The target was an Spx/MgsR family RNA polymerase-binding regulatory protein from Gammaproteobacteria.

Target sequence: MLLVYGISNCDTVAAARQWLQERGIAHEFHDLRKEHVDAHTIERWLEELGRERLINKSSATWRTLDRTQREQVDQGNPVPVILANPTLIRRPVLVGDDLLHSGFSKADYENLFPRT

Starting nanobody, numbered sequentially along the chain: EVQLLESGGGLVQAGDSLRLSCAASGRTFSIYAMGWFRQAPGKEREFVAAIRVVKGTTYYADSVKGRFTISRDNAKNTVYLQMNSLKPEDTAIYYCAANVAANLGGKFEPDRGWYWGQGTQVTVSS

All structures and binding outcomes here were computed predictions, not laboratory measurements.

## Trial 1: Ile31 and Asn103

Replacing isoleucine 31 to leucine in CDR1 and asparagine 103 to serine in CDR3 left the modelled interface essentially unchanged. Both positions lost backbone hydrogen bonds, to the target's Arg53 and Leu99 respectively. New bonds from the binder's Leu104 and Gly105 to target Asp98 may have compensated. The starting design stayed.

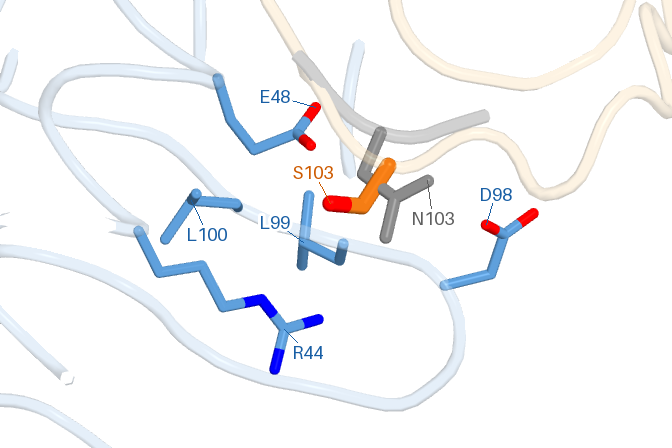
Asparagine 103 to serine near target Asp98 and Leu99, with the old side chain gray, the new one orange and target residues blue. In every panel, a dashed line is a polar contact in that particular model; a bond that most other predictions lack is treated as absent in the text.

## Trial 2: Leu104 and Lys107

With leucine 104 to proline and lysine 107 to arginine, both in CDR3, the modelled interface improved. Leucine had only grazed target Asp98, whereas proline rested against both Asp98 and Leu100. Arginine extended lysine's salt bridge with Asp98 to target Asp97. A stiffer loop and a broader charged group could each have helped. This became the best design so far.

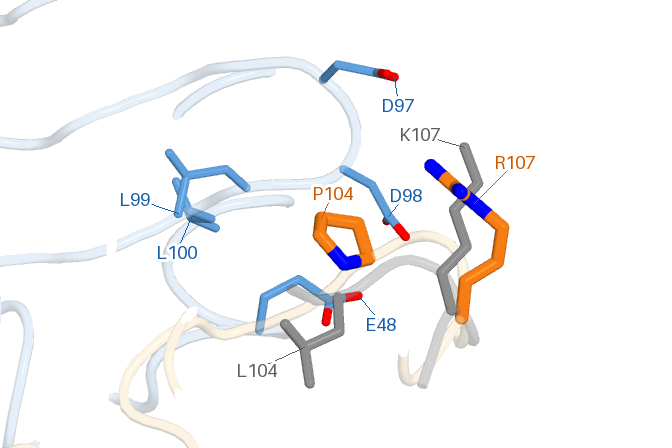
Leucine 104 to proline and lysine 107 to arginine near target Asp97, Asp98 and Leu100, with the old binder overlaid on the new pose.

## Trial 3: Phe29 and Tyr115

Phenylalanine 29 to tryptophan in CDR1 and tyrosine 115 to lysine in CDR3 made the modelled interface deteriorate sharply. Phenylalanine had lain against target Arg53 and Arg90, and tyrosine had hydrogen-bonded to target Asp108. The variant could not be placed reliably, so the cause remained unclear.

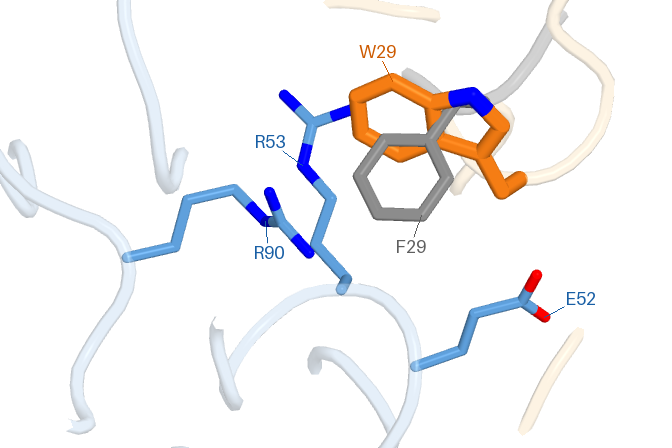
Phenylalanine 29 to tryptophan near target Arg53 and Arg90.

## Trial 4: Tyr32

The modelled interface deteriorated with tyrosine 32 to glycine in CDR1. The ring had covered target Leu49 and Arg53, while glycine made no lasting contact. The binder's Phe29 and Ser30 also lost hydrogen bonds, suggesting that tyrosine supported the surrounding loop.

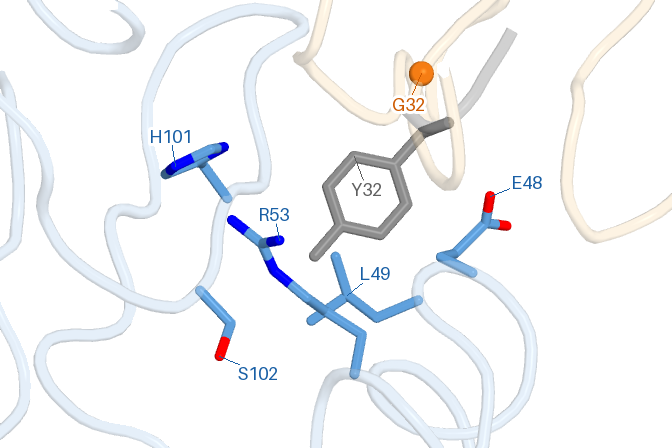
Tyrosine 32 to glycine near target Leu49 and Arg53.

## Trial 5: Arg112

Arginine 112 to lysine in CDR3 left the modelled interface about the same. Arginine had hydrogen-bonded to the backbone of target Asp97 and Asp98 and touched target Leu112. Lysine kept none of these contacts, so they appeared dispensable here. The best design so far retained arginine.

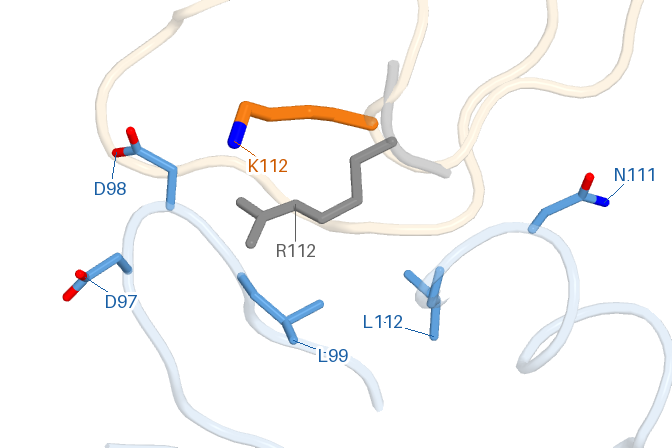
Arginine 112 to lysine near target Asp97, Asp98 and Leu112.

## Trial 6: Phe29 and Pro104

When phenylalanine 29 to tyrosine in CDR1 accompanied proline 104 to serine in CDR3, the modelled interface deteriorated. Tyrosine kept the backbone bond to target Arg53 but no longer lay against it. Serine gave up proline's contact with target Leu100, and the binder's Arg107 lost its salt bridge to target Asp98, perhaps because the loop loosened.

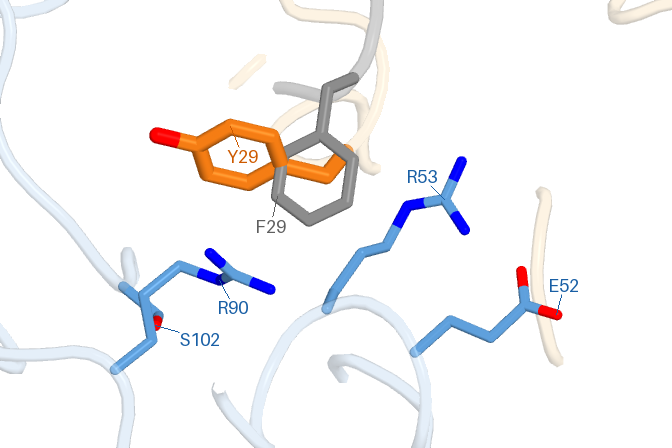
Phenylalanine 29 to tyrosine near target Arg53 and Arg90.

## Trial 7: Phe29 and Gly113

Phenylalanine 29 to tyrosine, paired with glycine 113 to asparagine in CDR3, made the modelled interface deteriorate. Asparagine preserved glycine's backbone bond to target Asn111, but the binder's Val100 lost packing with target His101 and Asp108. Tyrosine again lost ring contact with target Arg53, making it a suspect, though it was never tested alone.

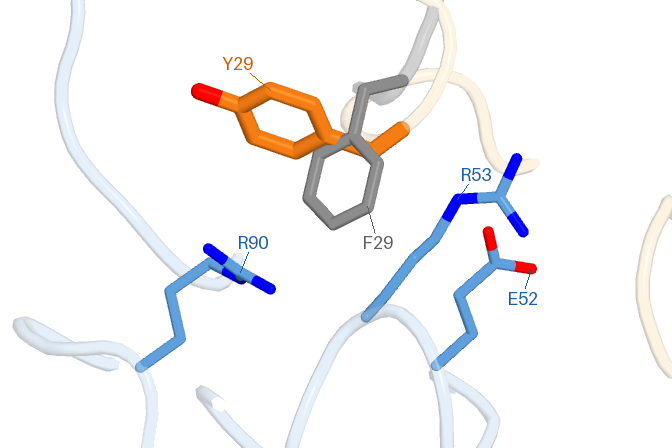
Phenylalanine 29 to tyrosine beside target Glu52, Arg53 and Arg90.

## Trial 8: Asn103

On its own, asparagine 103 to serine in CDR3 improved the modelled interface. Asparagine had simply leaned on target Asp98, whereas serine hydrogen-bonded to its backbone. The binder's Pro104 also reached target Glu48, so the shorter side chain probably let the loop settle closer. In trial 1, different neighbours or the accompanying replacement may have hidden this benefit. Serine was carried forward.

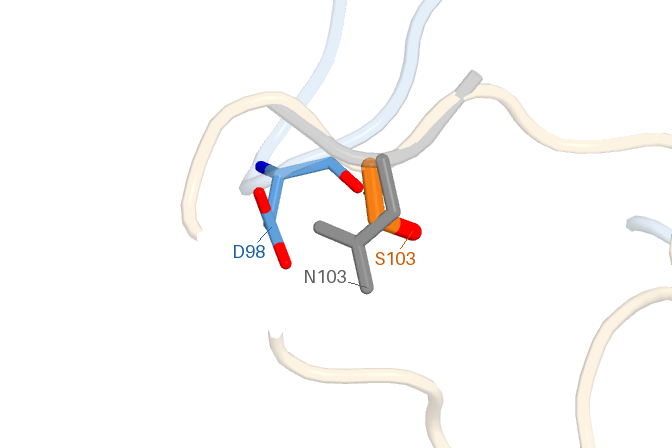
Asparagine 103 to serine beside target Asp98.

## Trial 9: Arg27 and Tyr115

The modelled interface deteriorated after arginine 27 to histidine in CDR1 and tyrosine 115 to leucine in CDR3. Histidine, shorter and mostly neutral, lost arginine's salt bridge to target Asp108 and hydrogen bond to target Ser105. Leucine still touched target Asn111 but could not reproduce tyrosine's hydrogen bonds to Asp108. That aspartate thus lost two partners at once.

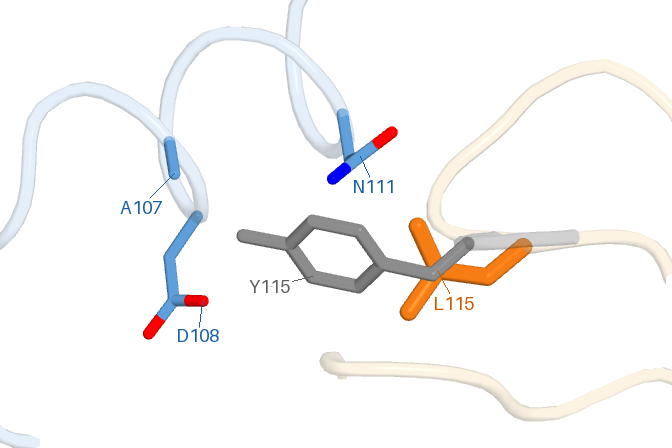
Tyrosine 115 to leucine near target Ala107, Asp108 and Asn111.

## Trial 10: Arg107 and Arg112

Two CDR3 replacements, arginine 107 to tryptophan and arginine 112 to glycine, caused the modelled interface to deteriorate severely. Both arginines had hydrogen-bonded to the target's acidic Asp97–Asp98 loop. No dependable binding arrangement emerged, but removing two positive charges there was a plausible cause.

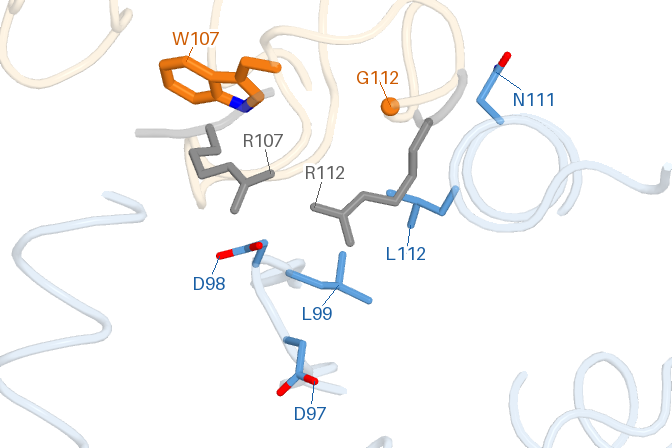
Arginine 107 to tryptophan and arginine 112 to glycine near target Asp97, Asp98 and Leu112.

## Trial 11: Tyr32

With tyrosine 32 to phenylalanine in CDR1, the modelled interface deteriorated. The ring still met target Leu49 and Arg53 but no longer reached target His101, and the binder's Pro104 lost contact with target Leu100. Together with trial 4, this suggested that the site needed the whole tyrosine, including its hydroxyl.

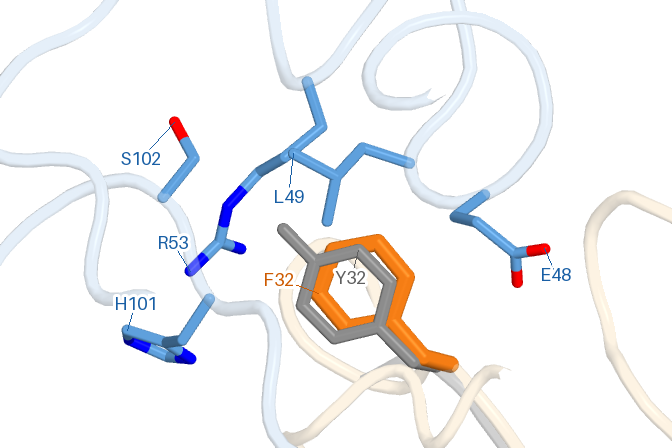
Tyrosine 32 to phenylalanine near target Leu49, Arg53 and His101.

## Trial 12: Gly105 and Pro110

Glycine 105 to lysine and proline 110 to serine, both in CDR3, improved the modelled interface. Lysine kept glycine's backbone bond to target Asp98, lay against that residue and added a salt bridge to target Asp97. Position 110 made no persistent contact before or after. Charge complementarity was the visible explanation, although serine could have helped through loop shape. Both replacements entered the best design so far.

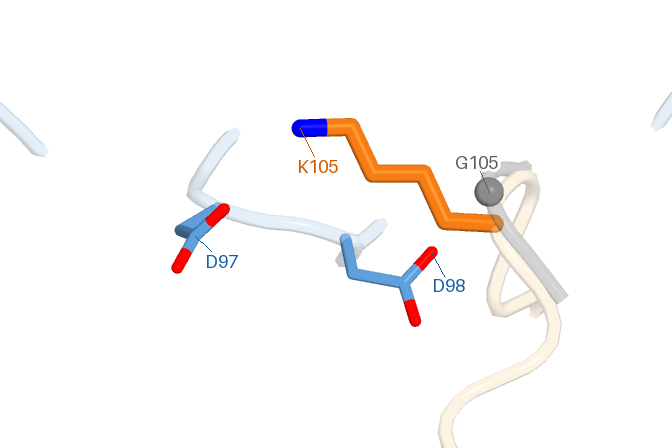
Glycine 105 to lysine near target Asp97 and Asp98.

## Trial 13: Ile31 and Tyr115

Combining isoleucine 31 to glutamate in CDR1 with tyrosine 115 to tryptophan in CDR3 made the modelled interface deteriorate. Glutamate lost isoleucine's backbone bond to target Arg53 and formed no salt bridge despite its opposite charge. Tryptophan, bulkier and lacking a hydroxyl, touched target Asn111 but lost tyrosine's contacts with Ala107 and Asp108.

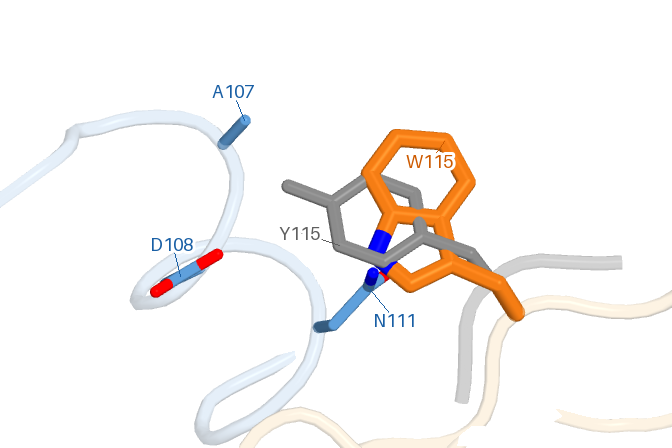
Tyrosine 115 to tryptophan near target Ala107, Asp108 and Asn111.

## Trial 14: Gly106 and Tyr115

The modelled interface deteriorated greatly with glycine 106 to lysine and tyrosine 115 to arginine in CDR3. Lysine, like glycine, only skimmed target Asp98. Arginine lost tyrosine's bonds to target Asp108 and merely brushed target Asn111. Positive charge near an aspartate was apparently not enough without suitable geometry.

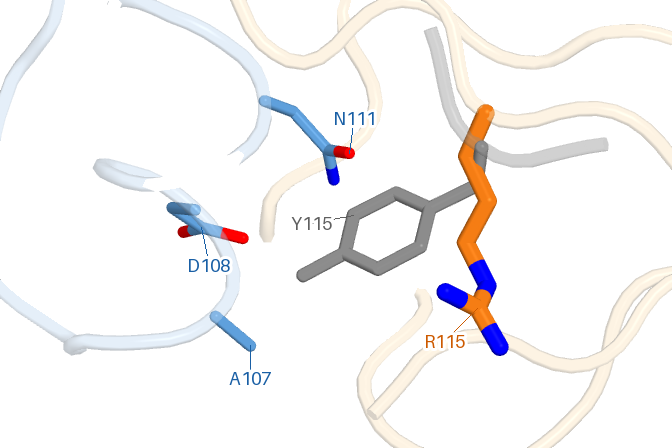
Tyrosine 115 to arginine near target Ala107, Asp108 and Asn111.

## Trial 15: Ser30 and Gly113

After serine 30 to alanine in CDR1 and glycine 113 to alanine in CDR3, the modelled interface deteriorated markedly. Alanine lacked the hydroxyl with which serine could bond to target Asp108. Glycine had shared a backbone bond with target Asn111, and a methyl group might have strained the loop there. Without a trustworthy predicted complex, both explanations remained tentative.

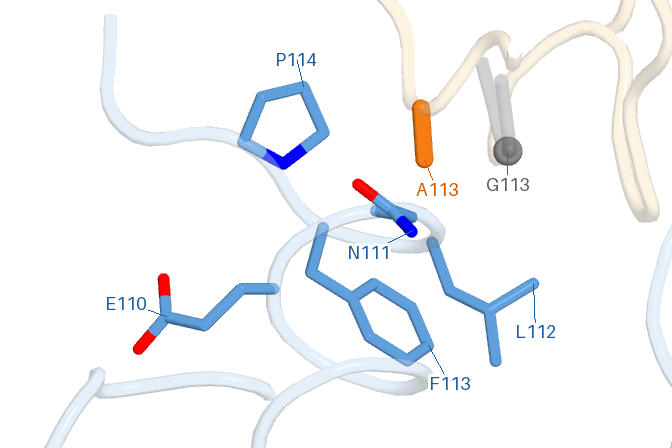
Glycine 113 to alanine near target Asn111 and Leu112.

## Trial 16: Ala101

Alanine 101 to glutamine in CDR3 made the modelled interface deteriorate. Glutamine pressed against target Leu99 and Leu112, which alanine had hardly reached, but the binder's Ser103 lost its bond to target Asp98. The larger, polar side chain probably suited these leucines poorly and displaced the loop.

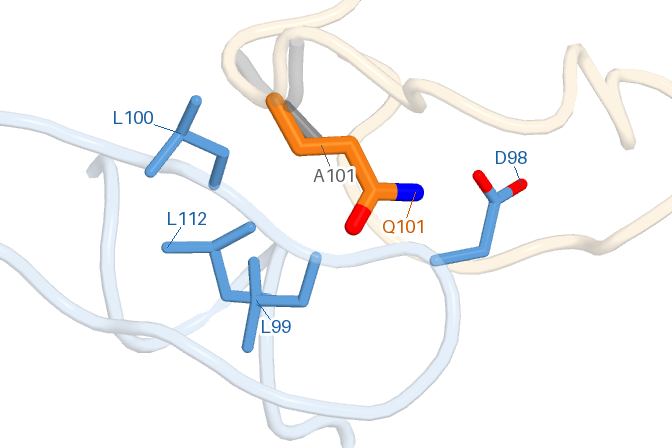
Alanine 101 to glutamine near target Leu99, Leu100 and Leu112.

## Trial 17: Ser103 and Pro104

With serine 103 to histidine and proline 104 to leucine in CDR3, the modelled interface deteriorated substantially. Histidine bonded to the side chain of target Asp98 instead of its backbone, and leucine kept proline's contacts with target Glu48 and Leu100. The binder's Arg107 lost its backbone bond to Asp98, but the contacts hardly explained so large a decline.

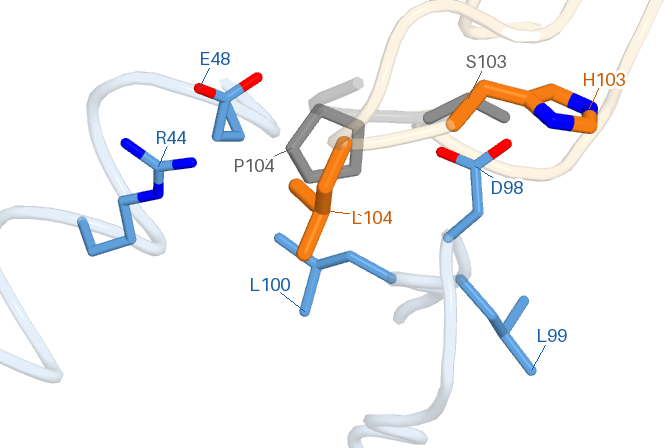
Serine 103 to histidine and proline 104 to leucine near target Glu48, Asp98 and Leu100.

## What the predictions favored

The best design overall came from trial 12 and carried Ser103, Pro104, Lys105, Arg107 and Ser110. Its modelled interface was confidently predicted and had improved greatly over the start.

Final sequence: EVQLLESGGGLVQAGDSLRLSCAASGRTFSIYAMGWFRQAPGKEREFVAAIRVVKGTTYYADSVKGRFTISRDNAKNTVYLQMNSLKPEDTAIYYCAANVAASPKGRFESDRGWYWGQGTQVTVSS

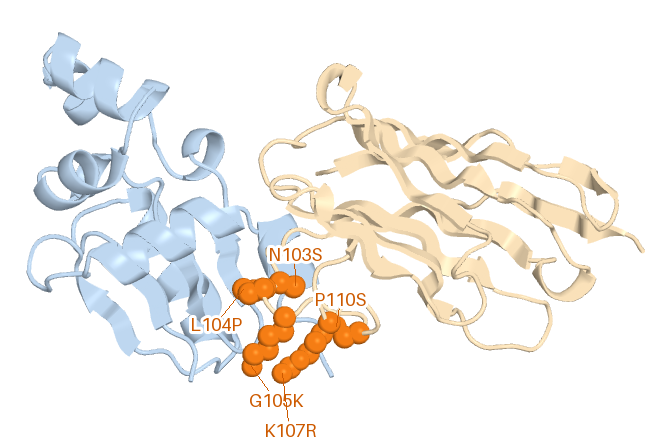
The whole final complex, with the target pale blue, the binder pale orange and side chains differing from the start as orange spheres.

At the target's Asp97–Asp98 loop, the predictions favored a small hydrogen-bonding residue at binder position 103, proline at 104, and positive side chains at 105 and 107. Only Ser103 was shown to help on its own. The binder's Val100 and Ala102 held the adjoining target strand through backbone bonds, with a small residue preferred between them.

Around target Leu49, Arg53 and Arg90, the favored binder residues were the aromatic Phe29 and Tyr32. Target Asp108 was served by the binder's charged Arg27 and the hydroxyls of Ser30 and Tyr115. In CDR2, Arg52 and Lys55 complemented the target's acidic Glu47–Glu48 patch but were never varied.

The predictions argued against trimming the binder's Tyr32 or putting glutamine at 101. On evidence from paired replacements only, they also disfavored changing Phe29, Pro104, Gly113 or Tyr115, or removing positive charge opposite the target's acidic loop.